Engineer: How can a nanobody grip a surface where hydrophobic side chains and open backbone lie among charged residues? The target is a phosphoribosyltransferase domain-containing protein from a bioreactor metagenome.

Target: MSSFWQLLIDIFFPPVCIECRQRISAGVLCPSCRKKLQDFRILQPRTYSCPDIESICLFYRYDAGIKEALHEVKFHGKKRLLAAMAEEMSILETPKRVCAMWNLPENIVVVPIPTDRKRVAQRGYDVPQGIFSEWSQEQGFIWLEALARIRSTQPQYGLDRSNRRKNVRGCFNTIRDIRGKSILLVDDIFTSGATAEEAAHILRKQGASNVWAIAFAGGADNDK

Starting nanobody: QVQLVESGGGLVQAGGSLRLACIASGRTISLLSNAWFRQAPGKEREFVAAIDGDRGSTYYGESVKGRFTISRDNAKNTVYLQMNRLKPEDTAVYFCAATNIISDYGYLESNYKFWGQGTQVTVSS

Computed backbone of the complex, before any changes:
């Protein structure tokens, strides 16, 4: 049923690249725009900030059509667009390559950086879950919502590095038992290393073994 | 990768009981969250009950709380729904569902990736 109806929808309302409007078969970007906006980065936290994280990987530049897609799903309830963004995780070779390079243990659990629960209730979905949970299932990973945000924070974008760290200090707590687990942190937008560092710090403090992190997109000045 | 097959549906008098079973095949259901949803004719699918893959915590829709009980037998790879004091408004197709997502949003239909085909429950007055 659903595969037949999806085929009909695609014939009459074909998906288009959010950047250039060219017709596409999957995801949110055509191959040319994907090449332009892909910004595969592997960050070594020891050299830049954090002993609590083994490594961080970013997949896209937070710019142009990727920025537009993220805005639409975060603020305008675009559930079909969110599903198309999830397809980008399967289209990209780099997420599978990074997991293999990191030699992630079979028992790794995927833990999202917490989203405001009020926003999830309002729009009926969670953006990091929408992007990463199907990919996680394809890898055989369990998705565990083990962190909660326990205080409000300012938006990270626009803050300098010192204020980004102060903004997120103490903002998370664990709400599930993660002792002895290896963790893959996921976030939709890498707004600063401070958020991932604080999440990893709390997880390690509560007994997590190893922590890696990935984000769908990151900004050009996140490292400043 | 996970197939779910419901059984135990049928016709029952108001005030009676039924026990639904959902047998998983393929990979095990351990560490998955499981749920029951139902859909009456002409209505949207609604949440009935869920059991958490992490701690085994149970959650119920308001209309069935106190009457229905969800449980899980991991050794048999089976999820159950015990339905007591059935009412005509409980008439629906009951669907078993499962997900790799362990969250406090176990009532959200969009979290569930694996679905059974459903079993009919009919409660006569």
């Amino acid at each position: 049923m659903s595969s037949f109806w999806q085929l009909l929808i695609d014939i009459f309302f074909p998906p288009v690249c959010i950047e250039c409007r060219q017709r596409i078969s999957a995801g949110v970007l055509c191959p040319s725009c994907r090449k332009k906006l892909q910004d595969f980065r592997i960050l070594q936290p020891r050299t830049y900030s954090c002993p609590d994280i083994e490594s961080i990987c970013l997949f896209y530049r937070y710019d142009a059509g990727i920025k537009e897609a993220l805005h639409e799903v975060k603020f305008h309830g675009k559930k079909r667009l969110l599903a198309a963004m999830a397809e980008e995780m399967s289209i990209l070779e780099t997420p599978k390559r990074v997991c293999a390079m990191w030699n992630l243990p079979e028992n790794i659990v995927v833990v999202p950086i917490p989203t405001d629960r009020k926003r999830v209730a309002q729009r009926g979905y969670d953006v990091p879950q929408g992007i990463f949970s199907e990919w996680s299932q394809e890898q055989g990973f369990i998705w565990l919502e083990a962190l909660a945000r326990i205080r409000s924070t300012q938006p990270q974008y626009g803050l300098d590095r010192s204020n980004r760290r102060k903004n997120v200090r103490g903002c998370f707590n664990t709400i599930r038992d993660i002792r002895g687990k290896s963790i893959l942190l996921v976030d939709d937008i890498f707004t600063s290393g401070a958020t991932a560092e604080e999440a990893a710090h709390i997880l390690r403090k509560q007994g997590a073994s190893n922590v890696w992190a990935i984000a769908f997109a990151g900004g050009a000045d996140n490292d400043k | 990768q996970v197939q779910l097959v419901e059984s135990g549906g049928g016709l029952v008098q108001a005030g009676g009981s039924l026990r639904l079973a959902c047998i998983a095949s393929g990979r095990t259901i351990s560490l998955l969250s499981n749920a029951w949803f139902r859909q009456a004719p002409g209505k949207e699918r609604e949440f009935v009950a869920a059991i958490d893959g992490d701690r085994g915590s149970t959650y119920y829709g308001e209309s069935v709380k106190g009457r229905f009980t969800i449980s899980r037998d991991n050794a048999k790879n089976t999820v159950y729904l015990q339905m007591n004091r059935l009412k005509p408004e409980d008439t629906a197709v009951y669907f078993c569902a499962a997900t790799n997502i362990i969250s406090d949003y176990g009532y959200l239909e969009s979290n569930y990736k694996f679905w059974g085909q459903g079993t009919q429950v009919t409660v006569s007055s």

Analyst: It has to cover the nonpolar parts while giving buried polar groups partners. All structures and binding outcomes here are computed, not measured. Numbering is sequential along each chain and follows no antibody scheme. Each step is compared with the reference, the best design so far.

Engineer: What does D54W in CDR2 do?

Analyst: The predicted effect is positive, making it the reference. Asp54 touches target Leu144 and forms a salt bridge with Arg176. Trp54 lies against target Val109, Leu144 and Lys181, and this nonpolar cover probably outweighs the lost ion pair. Binder Asp52 also loses its bridge to Arg176, while binder Arg55 escapes that residue's like charge.

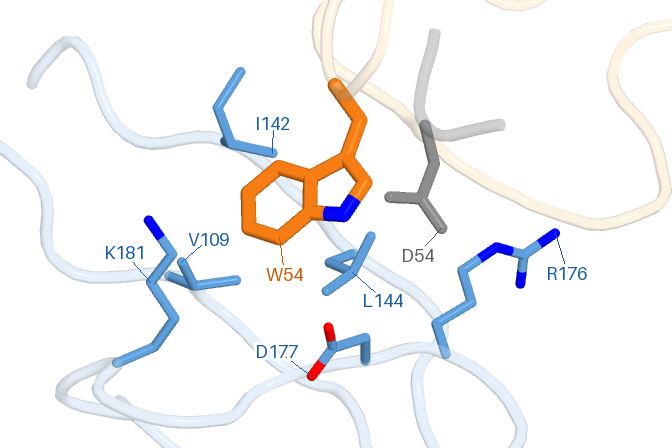
D54W, old side chain gray and new orange, with target Val109, Leu144, Arg176 and Lys181 in blue. In every panel, a dashed line is a polar contact in that particular model; the text follows the consensus of the predictions, so the two can differ.

Engineer: And I102K in CDR3?

Analyst: Its predicted effect is strongly negative. Ile102 pairs its backbone with target Trp143 and Glu145 and rests on Leu144. The lysine variant has no reliable placement, perhaps because a long, charged chain suits this nonpolar spot poorly.

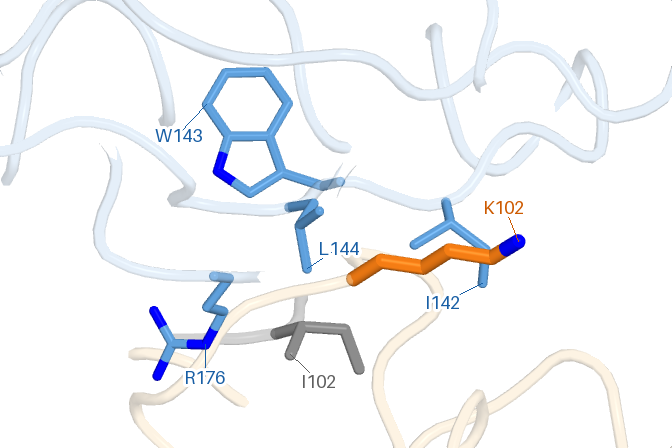
I102K overlaid on the reference pose, with target Trp143 and Leu144.

Engineer: What about I102V?

Analyst: This replacement has a positive predicted effect and is kept. Val102 preserves the backbone pairing and touches target Ile142 and Arg176 as well as Leu144, though binder Tyr105 loses its hydrogen bond to target Arg117. The shorter branched chain may settle more easily.

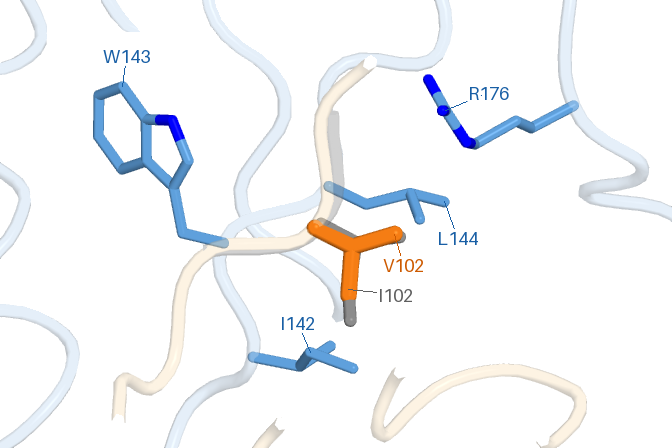
I102V beside target Ile142, Leu144 and Arg176.

Engineer: Further along CDR3, K113S?

Analyst: The predicted effect is about neutral, so the reference stands. Lys113 touches and hydrogen-bonds to target Ser133, whereas serine bonds to Gln137, apparently an even trade.

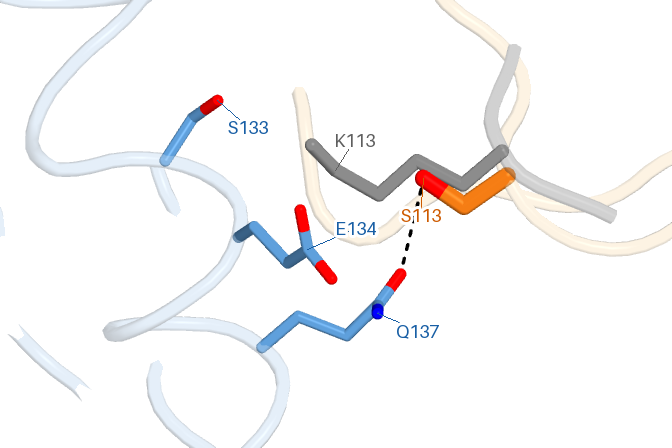
K113S with target Ser133, Glu134 and Gln137.

Engineer: How does L32V/N111R/K113R fare?

Analyst: The predicted effect is positive, and all three carry forward. In CDR1, position 32 goes from grazing target Gln137 to resting on Ile142, which binder Val102 relinquishes. In CDR3, Arg111 and Arg113 exchange hydrogen bonds to target Gln129 and Ser133 for salt bridges to Glu145 and Glu134, respectively. Matching those acids plausibly helps, but no replacement is isolated.

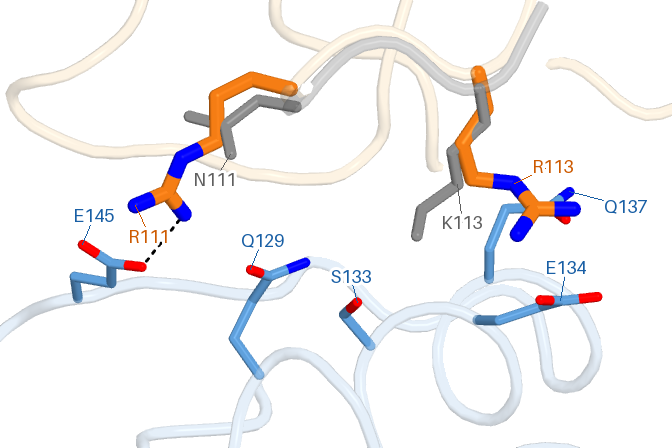
N111R/K113R among target Gln129, Ser133, Glu134 and Glu145.

Engineer: What of S103T in CDR3?

Analyst: It has a negative predicted effect and is dropped. Ser103 sits against target Glu145, with a backbone-mediated hydrogen bond to Arg176. Threonine trades both for a hydrogen bond to Glu145, possibly because its extra methyl shifts the loop.

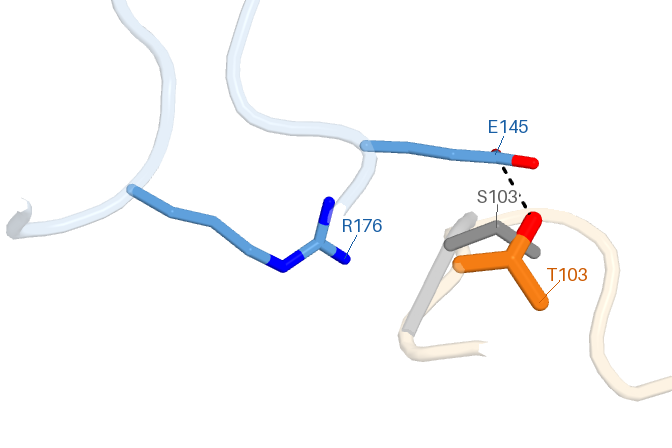
S103T near target Glu145 and Arg176.

Engineer: And S103A?

Analyst: Here the predicted effect is strongly negative. Alanine keeps both of serine's contacts. Elsewhere, binder Asn100 loses a hydrogen bond to target Ser136, and binder Arg111 gains one to target Gln129. The contacts do not explain so large a drop.

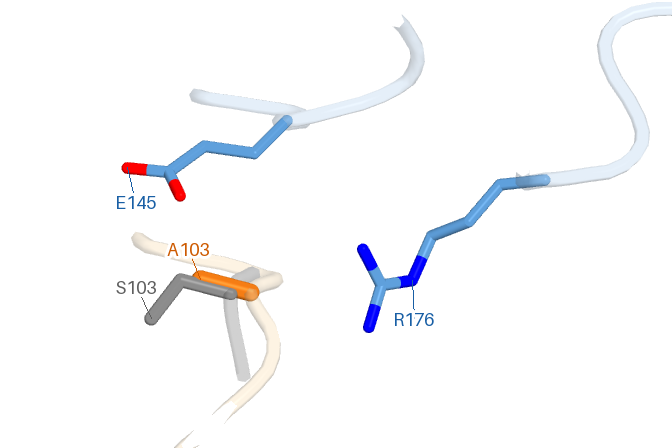
S103A beside target Glu145 and Arg176.

Engineer: In CDR1, what comes of I29K/S30N?

Analyst: A positive predicted effect, and a new reference. Position 29 merely brushes the target, at Gly140 before and Glu106 after. Asn30 retains serine's contact with target Gly140 and Phe141 and adds hydrogen bonds to Gln137 and the Phe141 backbone. An amide can both donate and accept, which suits this site, though the two replacements cannot be separated. Binder Ile101 meanwhile loses contact with target Gln129 and Ser133.

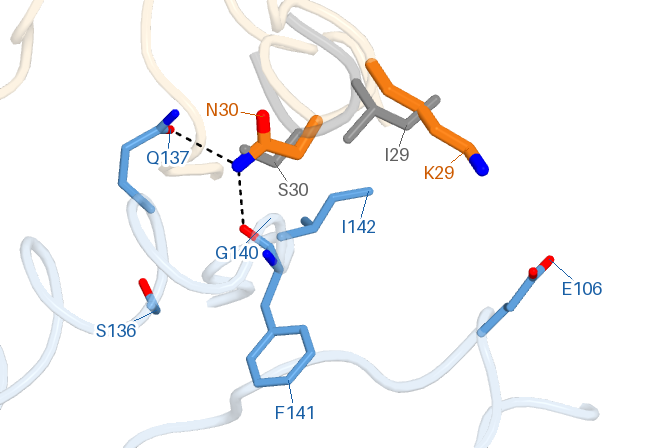
I29K/S30N with target Glu106, Gln137, Gly140 and Phe141.

Engineer: What about N30D/N100D/F114K, across CDR1 and CDR3?

Analyst: The predicted effect is strongly negative, with no dependable pose. In the reference, Asn30 and Asn100 both bond to the backbone of target Phe141, and Phe114 leans on target Gln137. Aspartate's side chain cannot donate hydrogen bonds, which may matter, but so may trading the ring for lysine.

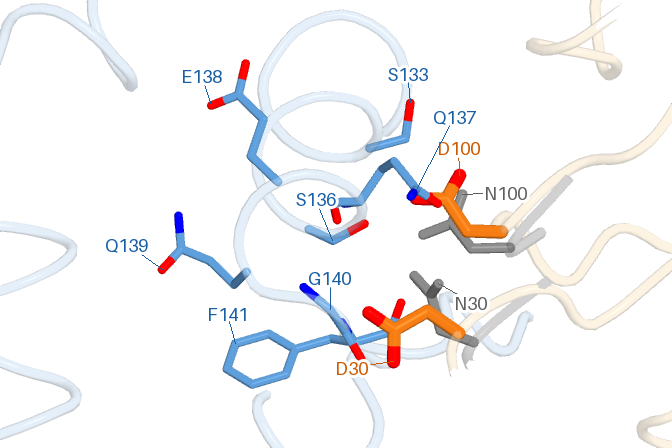
N30D/N100D overlaid on the reference pose, with target Ser136, Gln137 and Phe141.

Engineer: How about S103L?

Analyst: That step's predicted effect is strongly negative. Leucine gives up serine's contact with target Glu145 for a backbone-mediated bond to Arg176. Binder Val102 loses its backbone pairing with Glu145, and binder Asp104 comes near that same acid. The bulk seems to push the loop out of register.

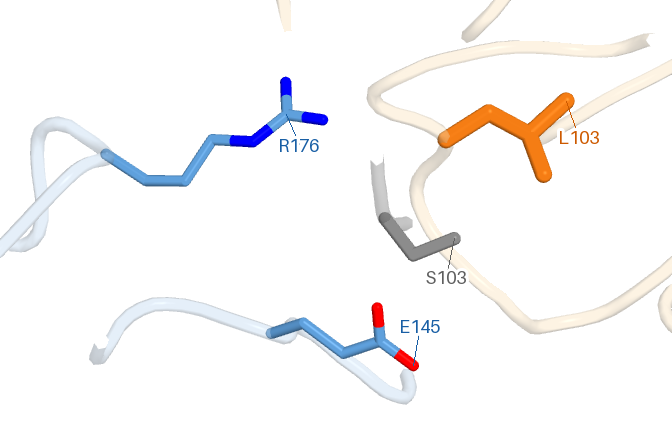
S103L with target Glu145 and Arg176.

Engineer: And N30L/R113K?

Analyst: A large negative effect is predicted. Leu30 keeps only the contact with target Gly140, losing both amide bonds, and binder Asn100 loses its bond to target Ser136. Lys113 still bridges to target Glu134 but no longer packs against it. The lost hydrogen bonds are a plausible cause, though either replacement could contribute.

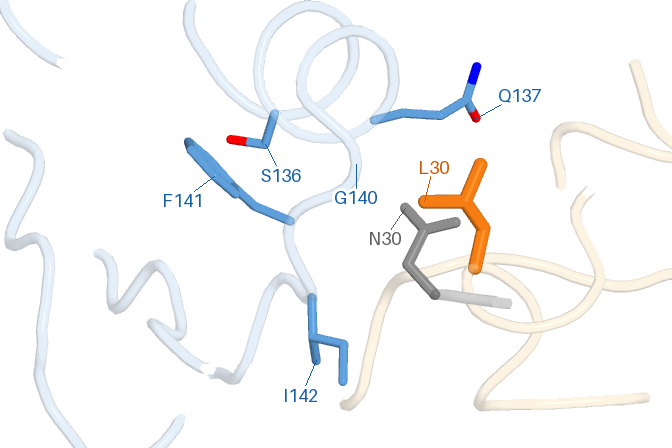
N30L near target Gln137, Gly140 and Phe141.

Engineer: Within CDR3, V102W/R113Y/F114Y?

Analyst: Its predicted effect is strongly negative, and the binder cannot be placed with confidence. Tryptophan may be too large for valine's spot against target Leu144 and Arg176, while Tyr113 lacks the charge to pair with target Glu134. The role of Tyr114 is unresolved.

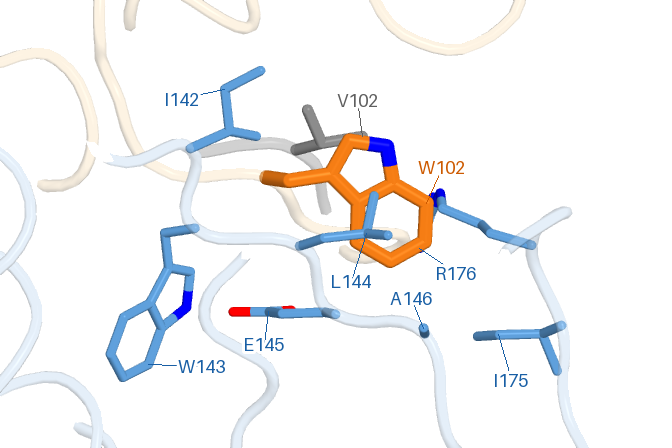
V102W overlaid on the reference pose, with target Trp143, Leu144 and Arg176.

Engineer: Back in CDR2, W54Y?

Analyst: The predicted effect is negative, so tryptophan stays. Both rings touch target Leu144 and Lys181 and bond to the Asp177 backbone, but tyrosine misses Val109 and Ile142. The patch appears to reward the broader ring.

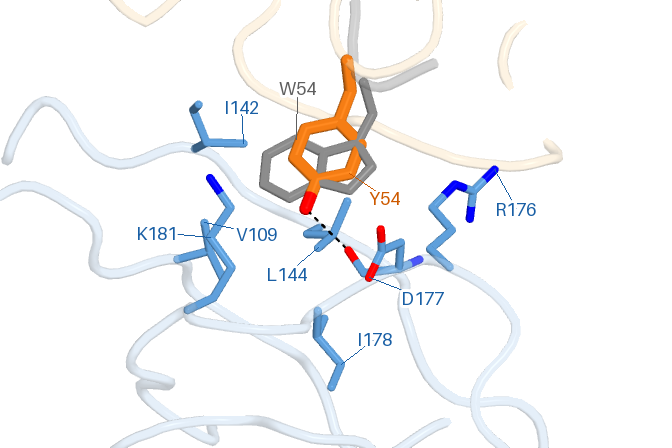
W54Y among target Val109, Ile142, Leu144, Asp177 and Lys181.

Engineer: What does N30M/L31N/R55Q give?

Analyst: A strongly negative predicted effect. Met30 touches target Gln137 without asparagine's hydrogen bonds, and Asn31 loses leucine's faint contact there. In CDR2, Gln55 settles against target Arg176, which Arg55 only grazes. Binder Asn100, Arg113 and Phe114 each lose an interaction too, suggesting that the disturbance spreads into CDR3.

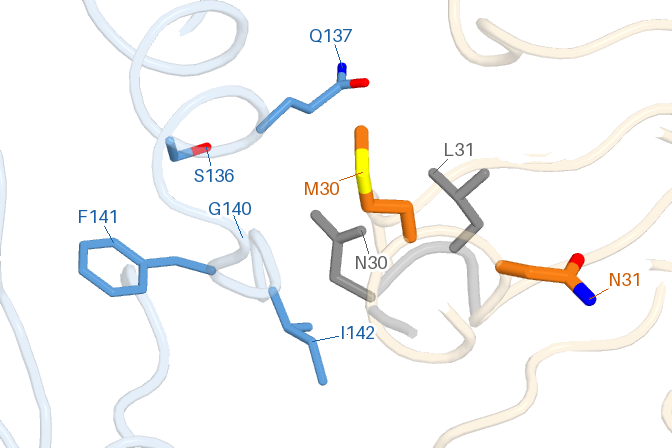
N30M/L31N beside target Gln137, Gly140 and Phe141.

Engineer: And V32T/I101V/S103R?

Analyst: The predicted effect is strongly negative, leaving no trustworthy pose. The original residues touch target Ile142, Trp143 and Glu145, respectively. Arginine might crowd the loop despite complementing Glu145, but added polarity at 32 or reduced bulk at 101 could also hurt.

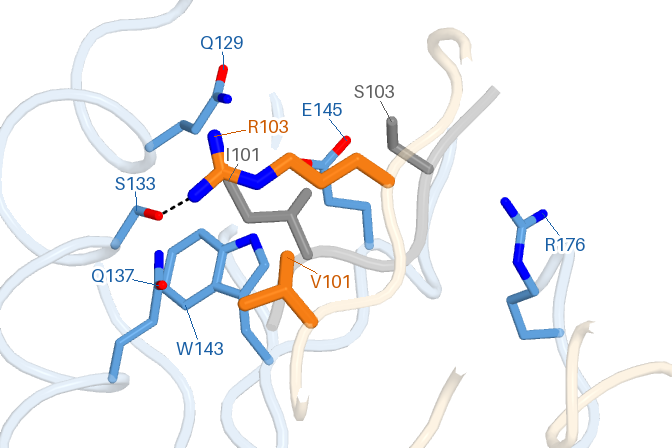
I101V/S103R with target Trp143, Glu145 and Arg176.

Engineer: What about N30D/N100V/V102L?

Analyst: This too has a large negative predicted effect, and no convincing complex emerges. It removes both amides that bond to target Phe141 and enlarges the side chain facing Leu144. Their separate costs are unknown.

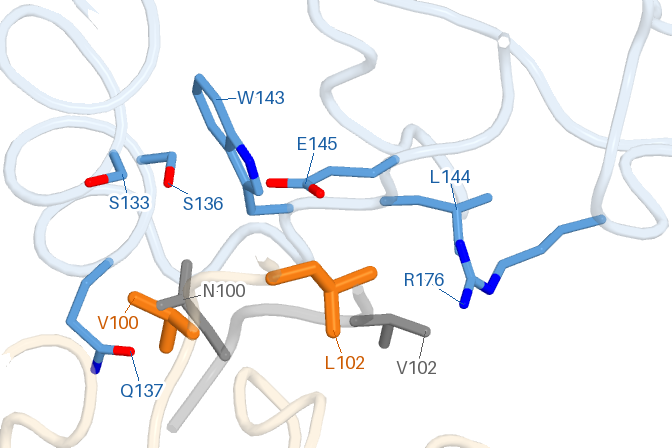
N100V/V102L overlaid on the reference pose, with target Ser136, Trp143 and Leu144.

Engineer: Which design comes out best?

Analyst: The one carrying I29K/S30N/L32V/D54W/I102V/N111R/K113R. Against the start, the predicted effect is strongly positive, and its interface is confidently modelled.

Its sequence: QVQLVESGGGLVQAGGSLRLACIASGRTKNLVSNAWFRQAPGKEREFVAAIDGWRGSTYYGESVKGRFTISRDNAKNTVYLQMNRLKPEDTAVYFCAATNIVSDYGYLESRYRFWGQGTQVTVSS

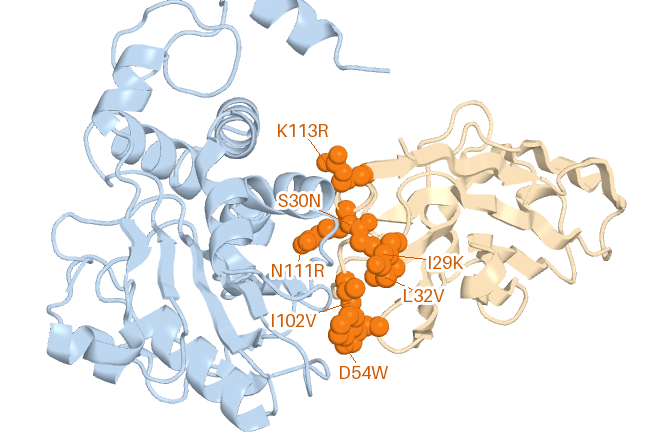
The final complex, target pale blue and binder pale orange, with side chains changed from the start as orange spheres.

Engineer: So what does this target want from a binder?

Analyst: The predictions favor a CDR3 whose backbone, at Asn100 and Val102, pairs with target Trp143 and Glu145, with Ile101 resting on Trp143. They prefer a compact hydrophobic side chain at 102, serine specifically at 103, and a broad aromatic at 54 covering target Val109, Ile142 and Leu144.

With support only from combined replacements, they also favor amides at binder positions 30 and 100 for the target's Phe141 backbone, valine at 32, and arginines at 111 and 113 facing target Glu145 and Glu134. They weigh against lysine at 102, enlarging or trimming Ser103, shrinking the ring at 54, and combinations that remove those amides.